Mutating a minibinder against a Nitrosopumilus output domain-containing protein

The target is a Nitrosopumilus output domain-containing protein from Nitrosarchaeum.

Target sequence: MRDFESGQSQKKYQDTISQTIETSLIDLYGINGYKSIIQAMMKECDKSEKEITGNYELFSSMIQRIFGKIGDSKILEPIKMEINKIQDINMISQT

Starting binder sequence: SSEVEKLIAKLSPEEQKKLRRRMRKKRQKFFQKLIKAREKAKKEVENGGDKEEIEKKLKKVMKKIGDRLDEIEKKEIKKIKAEN

In silico complex, binder last:
Amino acid sequence: MRDFESGQSQKKYQDTISQTIETSLIDLYGINGYKSIIQAMMKECDKSEKEITGNYELFSSMIQRIFGKIGDSKILEPIKMEINKIQDINMISQT
Amino acid sequence: SSEVEKLIAKLSPEEQKKLRRRMRKKRQKFFQKLIKAREKAKKEVENGGDKEEIEKKLKKVMKKIGDRLDEIEKKEIKKIKAEN
Repeated sequence: MRDFESGQSQKKYQDTISQTIETSLIDLYGINGYKSIIQAMMKECDKSEKEITGNYELFSSMIQRIFGKIGDSKILEPIKMEINKIQDINMISQT
Repeated sequence: SSEVEKLIAKLSPEEQKKLRRRMRKKRQKFFQKLIKAREKAKKEVENGGDKEEIEKKLKKVMKKIGDRLDEIEKKEIKKIKAEN
């Protein structure tokens, strides 16, 4: 029972992260900007969009690998506040 | 952290919305240019070019593209402030 509920919480967390990345990047760079970024990432790591954006550690490492320091300043830093909020809420719910 | 991010933080919510609308196409083109430059560099390495020199050149090109976007955005922020 606990494992099932923990799995559902993790999926909800991953879905929230994925939605936040998508909406934040669309807001910043438009749908075509977002699509360009995601297609480059899927091509690089052979994973689906959700597999990448639902895993913030993977997403951030791929951005750094593809774009280097420009990825940090133009992608990761601008969305960091919204990502931190989700991580903080998730941490509180686990205490 | 960036100078542009600090300037954007000083704008009102309406000014930020206006900036996003005006910058949308330029921001979309920005990433398309970065991806294009990276793909060109990968092809040059695949075709037997010197990987170290190609990657060094790619970093410089990406920096120039990023600096150009920052310049454009700073000018647009100035215009928006001057309108209000």

Every structure and every change in binding described here comes from computation, not measurement.

What does R38F/L69K do to complex formation with the target?

Prediction: Complex formation is strongly disfavoured. In the starting design, our first parent, binder Arg38 forms a salt bridge with target Glu44, hydrogen-bonds to the backbone of target Ile66 and rests against that residue. Binder Leu69 only grazes target Lys74. The mutant cannot be placed reliably on the target. Phenylalanine cannot make arginine's polar bonds, and the new lysine may repel Lys74, so either mutation could be responsible.

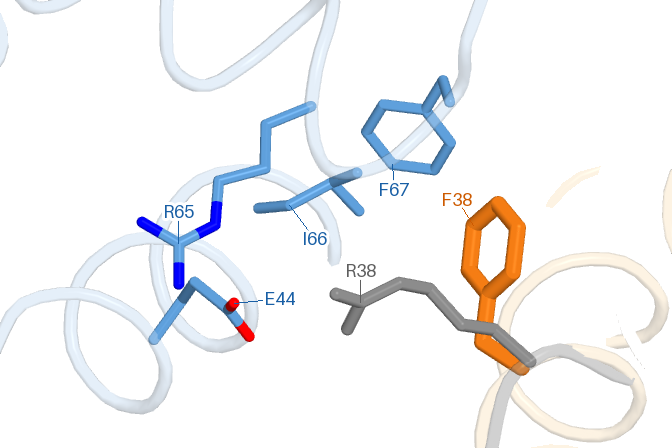
R38F near target Glu44, Arg65, Ile66 and Phe67, with the mutant laid onto the parent's pose; close-ups show the old side chain in gray, the new one in orange and target residues in blue. Each close-up shows one of several predicted models, with close polar atoms joined by dashes; the description keeps to bonds found in a majority of the models.

Does the R24A/R38K mutant gain or lose affinity for the target?

Prediction: It loses affinity. Binder Arg24 lies against target Gly30, whereas alanine just brushes target Tyr29. Binder Lys38 still touches target Ile66 but makes neither the salt bridge nor the backbone hydrogen bond, and binder Lys42 also loses its bridge to target Glu44. Positive charge alone may not replace arginine's branched hydrogen-bonding tip, though R24A could share the blame.

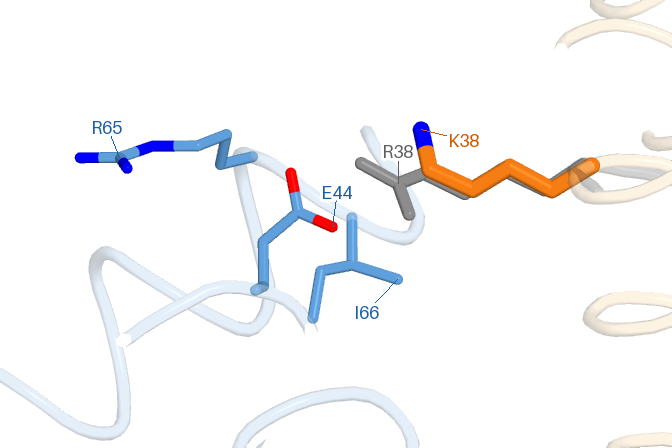
R38K with target Glu44, Arg65 and Ile66.

Does E5S/K63L improve recognition of the target?

Prediction: No; recognition is essentially unaffected. Binder position 5 gives up a faint contact with target Pro78, while binder Leu63 sits more closely against target Ile70 than the lysine did. That hydrophobic pairing brings no net benefit here, and the parent stays.

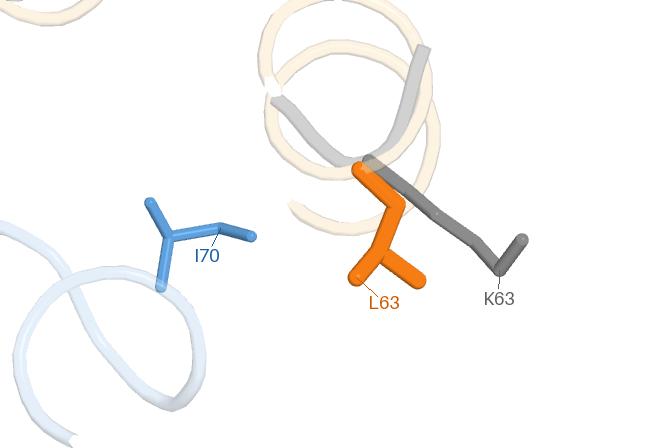
K63L with target Ile70.

How does Q32E/L34F affect complex formation?

Prediction: Complex formation is strongly disfavoured. In the parent, binder Gln32 skims target Asn32 and Ser36, and binder Leu34 nestles against target Phe67. The mutant has no trustworthy bound arrangement. A larger ring might crowd Phe67, or the added charge might be unwelcome; the effects cannot be separated.

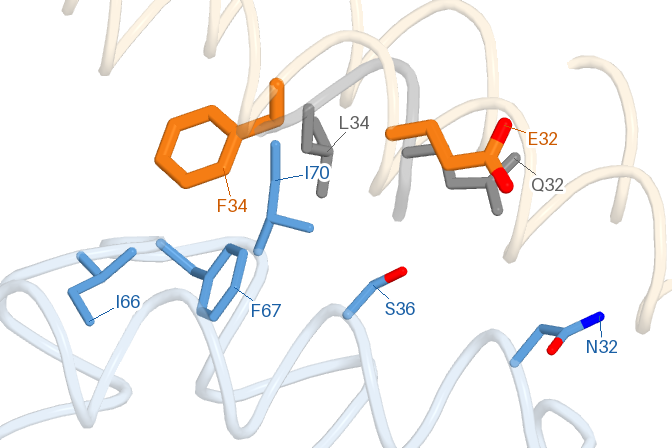
Q32E/L34F with target Asn32, Ser36, Ile66, Phe67 and Ile70.

Is affinity gained or lost with E5M/M62W?

Prediction: Affinity is gained. On the binder's third helix, Met62 hardly reaches target Ile66, Phe67 and Ile70, but tryptophan settles against Phe67 and Ile70. On its first helix, Met5 makes firmer contact with target Pro78 than glutamate did. Binder Leu34 also picks up target Ile70, while binder Gln28 leaves target Gly33. Covering more hydrophobic surface is a plausible explanation, and both mutations enter the new parent.

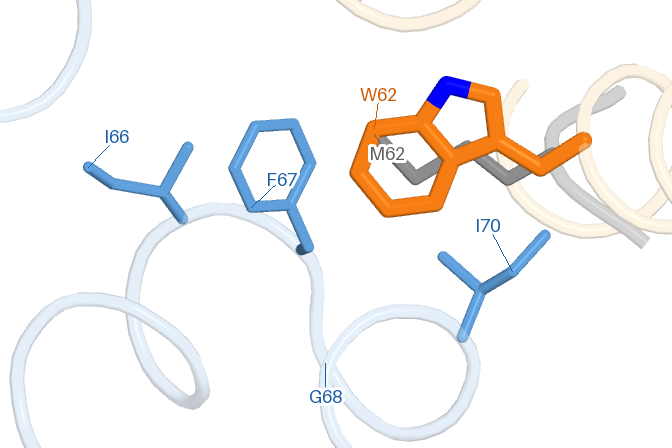
M62W with target Ile66, Phe67, Gly68 and Ile70.

Does R38F by itself improve recognition?

Prediction: No, recognition worsens sharply. Once again the model finds no dependable way to dock the binder. With nothing else changed, replacing binder Arg38 is enough to do the damage, probably because an aromatic ring can neither pair with target Glu44 nor donate a hydrogen bond to the backbone of target Ile66.

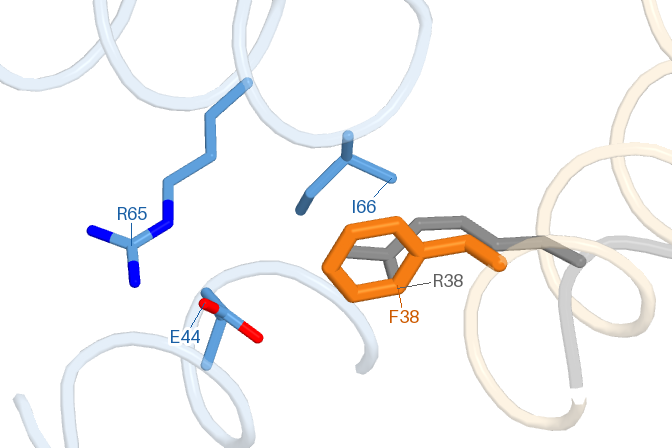
R38F with target Glu44, Arg65 and Ile66.

What happens to complex formation with E3K/G49E?

Prediction: It is left about the same. Binder position 3, in the first helix, and position 49, in a loop, have no lasting target contact before or after. Binder Arg24 drops a hydrogen bond that it makes to the backbone of target Ile26 in this parent, at no evident cost. Neither mutation is kept.

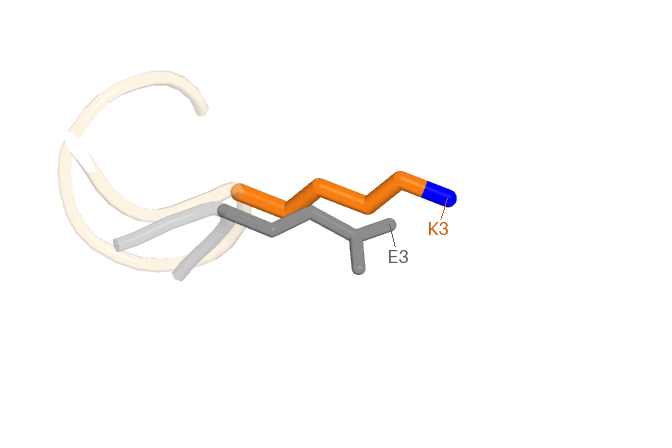
E3K, with no target residue close enough to draw.

Does the R27A/E39D mutant gain or lose affinity?

Prediction: It loses affinity. Binder Arg27 hydrogen-bonds to the backbone of target Leu28 and leans on target Tyr29; alanine keeps only the tyrosine contact. Shortening binder Glu39 removes a marginal contact with target Lys43. Nearby, binder Arg24 trades its bond to target Ile26 for contact with Tyr29 and Gly30, and binder Gln28 shifts from target Gly30 to Gly33. The lost polar contacts may outweigh the new packing.

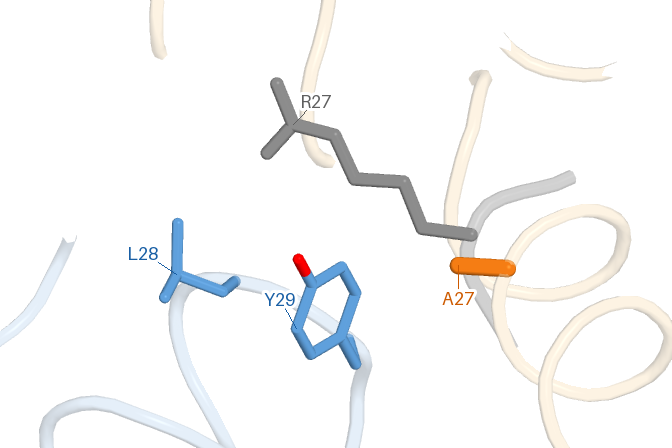
R27A with target Leu28 and Tyr29.

Is the target better recognised with R27A/F31V?

Prediction: Yes, recognition improves greatly. Binder Ala27 again keeps target Tyr29 and forfeits the bond to Leu28. Binder Phe31 spans target Tyr29, Ile37, Phe67, Lys74 and Ile75; valine lets go of the last two and adds Gly33. Binder Arg20 now meets target Leu28, and binder Arg24 exchanges its Ile26 bond for a salt bridge with target Asp27 and contact with Gly30, which binder Gln28 leaves.

Smaller side chains may let the binder's second helix seat better. Since R27A also appeared in a weaker mutant, valine or the combination seems important, but F31V is never tried alone. Both mutations are carried forward.

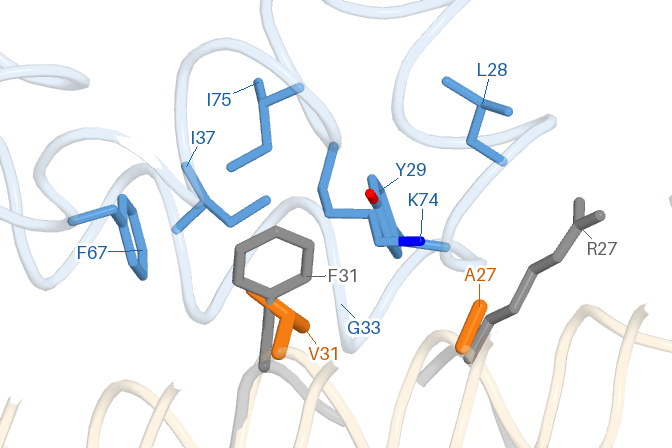
R27A/F31V with target Leu28, Tyr29, Gly33, Ile37, Phe67, Lys74 and Ile75.

How does I65L change complex formation?

Prediction: Complex formation is favoured. Neither residue at this position in the binder's third helix holds a contact with the target, so the interface does not explain the gain. Leucine generally suits helices better than isoleucine and might steady the fold. I65L joins the parent.

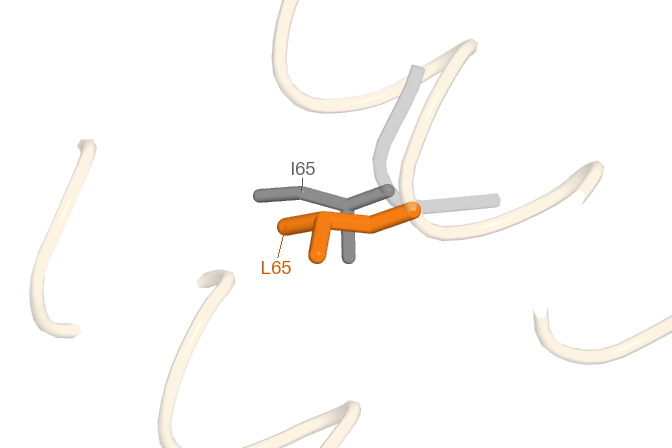
I65L, with no target residue close enough to draw.

Does affinity rise or fall with E39L?

Prediction: Neither; affinity is about unchanged. Binder Glu39 bridged to target Lys43 in the starting design, but it has no persistent partner in this parent, and leucine finds none either. The charge appears dispensable, and the parent stays.

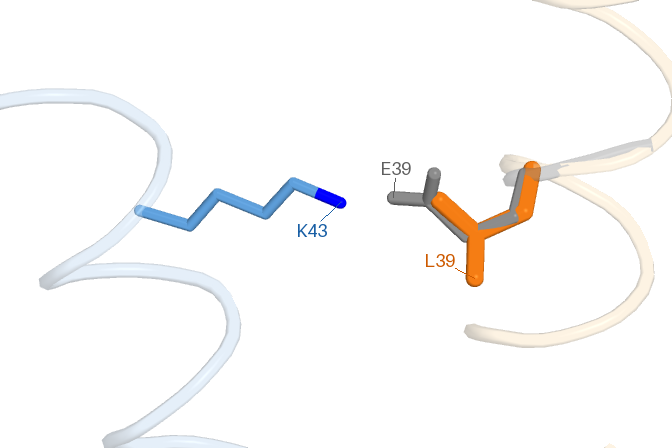
E39L with target Lys43.

Does A27I improve recognition of the target?

Prediction: No, recognition is much worse. Binder Ala27 sits against target Tyr29, and with isoleucine there the binder's placement becomes uncertain. A side chain that branches so close to the backbone may be too bulky for this spot, however well its hydrophobicity would otherwise suit a tyrosine ring.

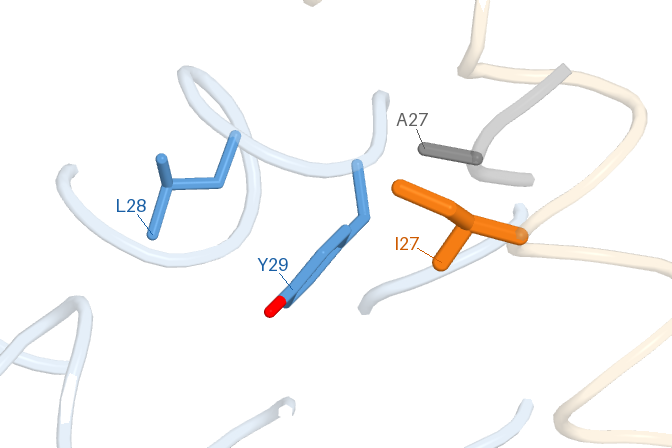
A27I with target Leu28 and Tyr29.

What is the effect of Q28L/V31A on complex formation?

Prediction: Complex formation is strongly disfavoured. Binder Gln28 rests on target Asn32, while leucine only skims target Tyr29 and Gly33. Binder Ala31 retains Tyr29 but loses valine's contacts with Gly33 and Ile37. Although binder Arg24 gains Tyr29, binder Phe30 loses both Tyr29 and Lys74. Binder Arg38 moves its hydrogen bond from the backbone of target Ile66 to that of Arg65, bringing like charges together. The pair seems to leave the interface underfilled and shifted.

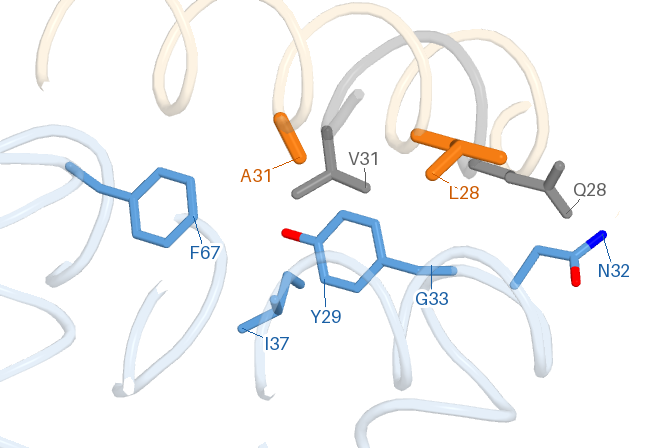
Q28L/V31A with target Tyr29, Asn32, Gly33, Ile37 and Phe67.

Does the A27L/Q28G mutant gain or lose affinity?

Prediction: It loses affinity. Binder Leu27 still meets target Tyr29, but binder Gly28 gives up target Asn32. Binder Arg24 gains Tyr29 and binder Leu69 gains target Lys74, while binder Phe30 parts from Tyr29. Extra bulk at position 27, the missing glutamine and glycine's tendency to loosen helices could each contribute.

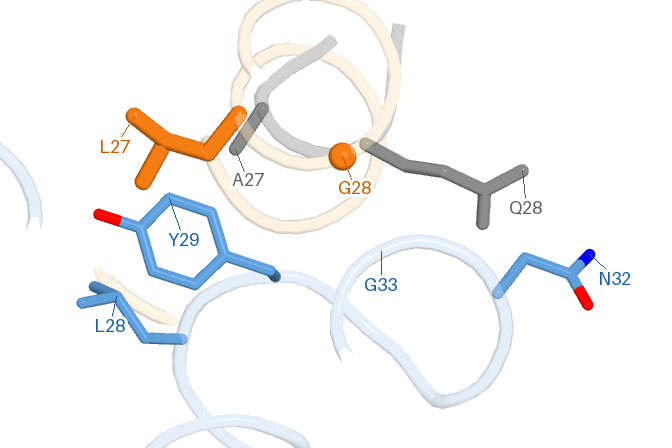
A27L/Q28G with target Leu28, Tyr29, Asn32 and Gly33.

Does R38E give better recognition?

Prediction: No, recognition deteriorates badly. Binder position 38 loses its salt bridge and its hold on target Ile66, and now puts a negative charge beside target Glu44. Repulsion probably adds to the loss. Together with the phenylalanine and lysine mutants, this suggests that the site needs both arginine's charge and its hydrogen-bonding geometry.

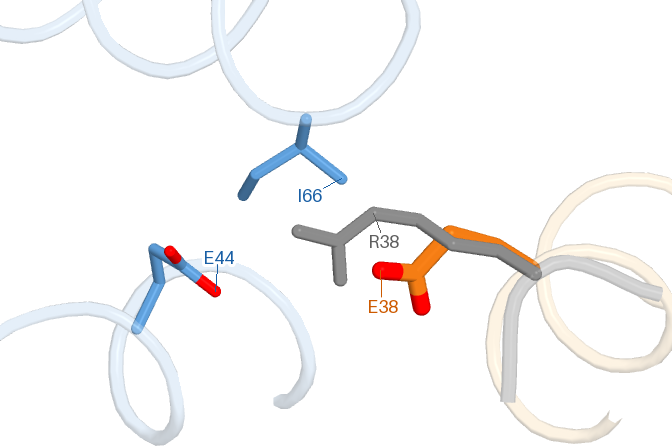
R38E with target Glu44 and Ile66.

How does complex formation respond to Q32L/G66Y?

Prediction: It is strongly disfavoured. In this parent, binder Gln32 hydrogen-bonds to target Ser36, which leucine cannot do. Binder Gly66 is barely within reach of target Ile70 and Lys74, and tyrosine presses against Lys74. Meanwhile, binder Phe30 loses target Tyr29 and binder Val31 loses target Gly33. The ring may wedge the proteins apart, or the missing hydrogen bond may matter more.

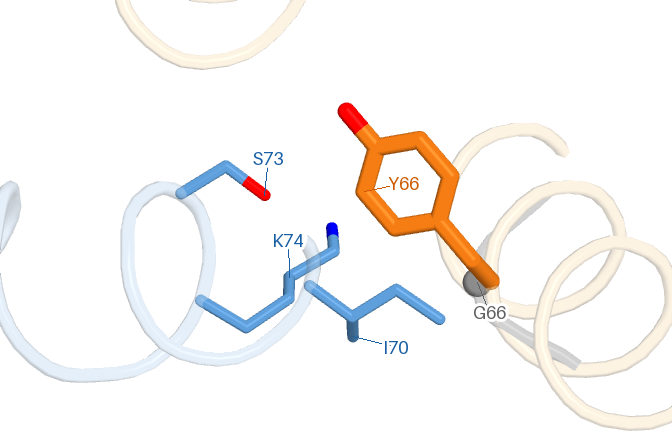
G66Y with target Ile70, Ser73 and Lys74.

Is affinity gained or lost with A27E?

Prediction: A great deal is lost. Binder Glu27 still touches target Tyr29, but its neighbours come away: binder Arg24 from target Gly30, Phe30 from target Tyr29, and Val31 from target Gly33. Since the uncharged isoleucine also fares poorly, size is a likely common cause, with the cost of burying a charge perhaps added here.

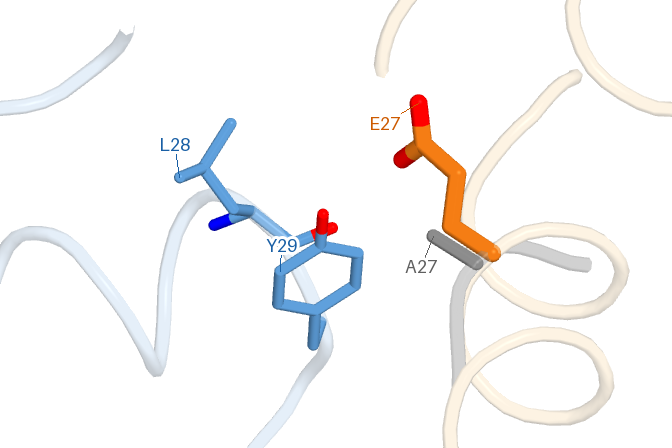
A27E with target Leu28 and Tyr29.

The best design overall carries E5M/R27A/F31V/M62W/I65L. It is predicted to bind far better than the starting design, with a confidently modelled interface.

Final binder sequence: SSEVMKLIAKLSPEEQKKLRRRMRKKAQKFVQKLIKAREKAKKEVENGGDKEEIEKKLKKVWKKLGDRLDEIEKKEIKKIKAEN

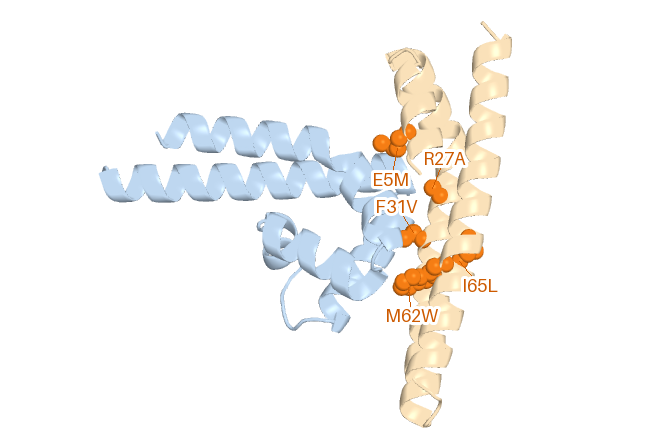
The final complex, with the target in pale blue, the binder in pale orange and the side chains that differ from the start as orange spheres.

What does this target want from a binder? The predictions favour a closely fitted helix with a hydrophobic middle and charged ends. At one end, binder Arg38 engages target Glu44 and the Ile66 backbone, with binder Lys42 also bridging to Glu44. At the other, binder Arg20 and Arg24 pair with target Asp27. Between them, the favoured combination is alanine at binder position 27, against target Tyr29, and valine at 31, against target Tyr29, Gly33 and Ile37. Glutamines at binder positions 28 and 32 suit the polar target residues Asn32 and Ser36, although neither is tested alone.

Larger hydrophobic side chains belong around target Phe67 and Ile70, a patch covered by binder Phe30, Leu34, Ile35 and Trp62. Binder Asp70 adds a salt bridge to target Lys74, and leucine is preferred at binder position 65 despite lying off the interface. Met5 arrives with Trp62 but is not among the final contacts.

The predictions argue most clearly against replacing binder Arg38 or putting isoleucine or glutamate at position 27. With less certainty, because these changes come in pairs, they also discourage shrinking binder Val31 further, replacing either interface glutamine, or adding aromatic bulk at binder positions 34 and 66.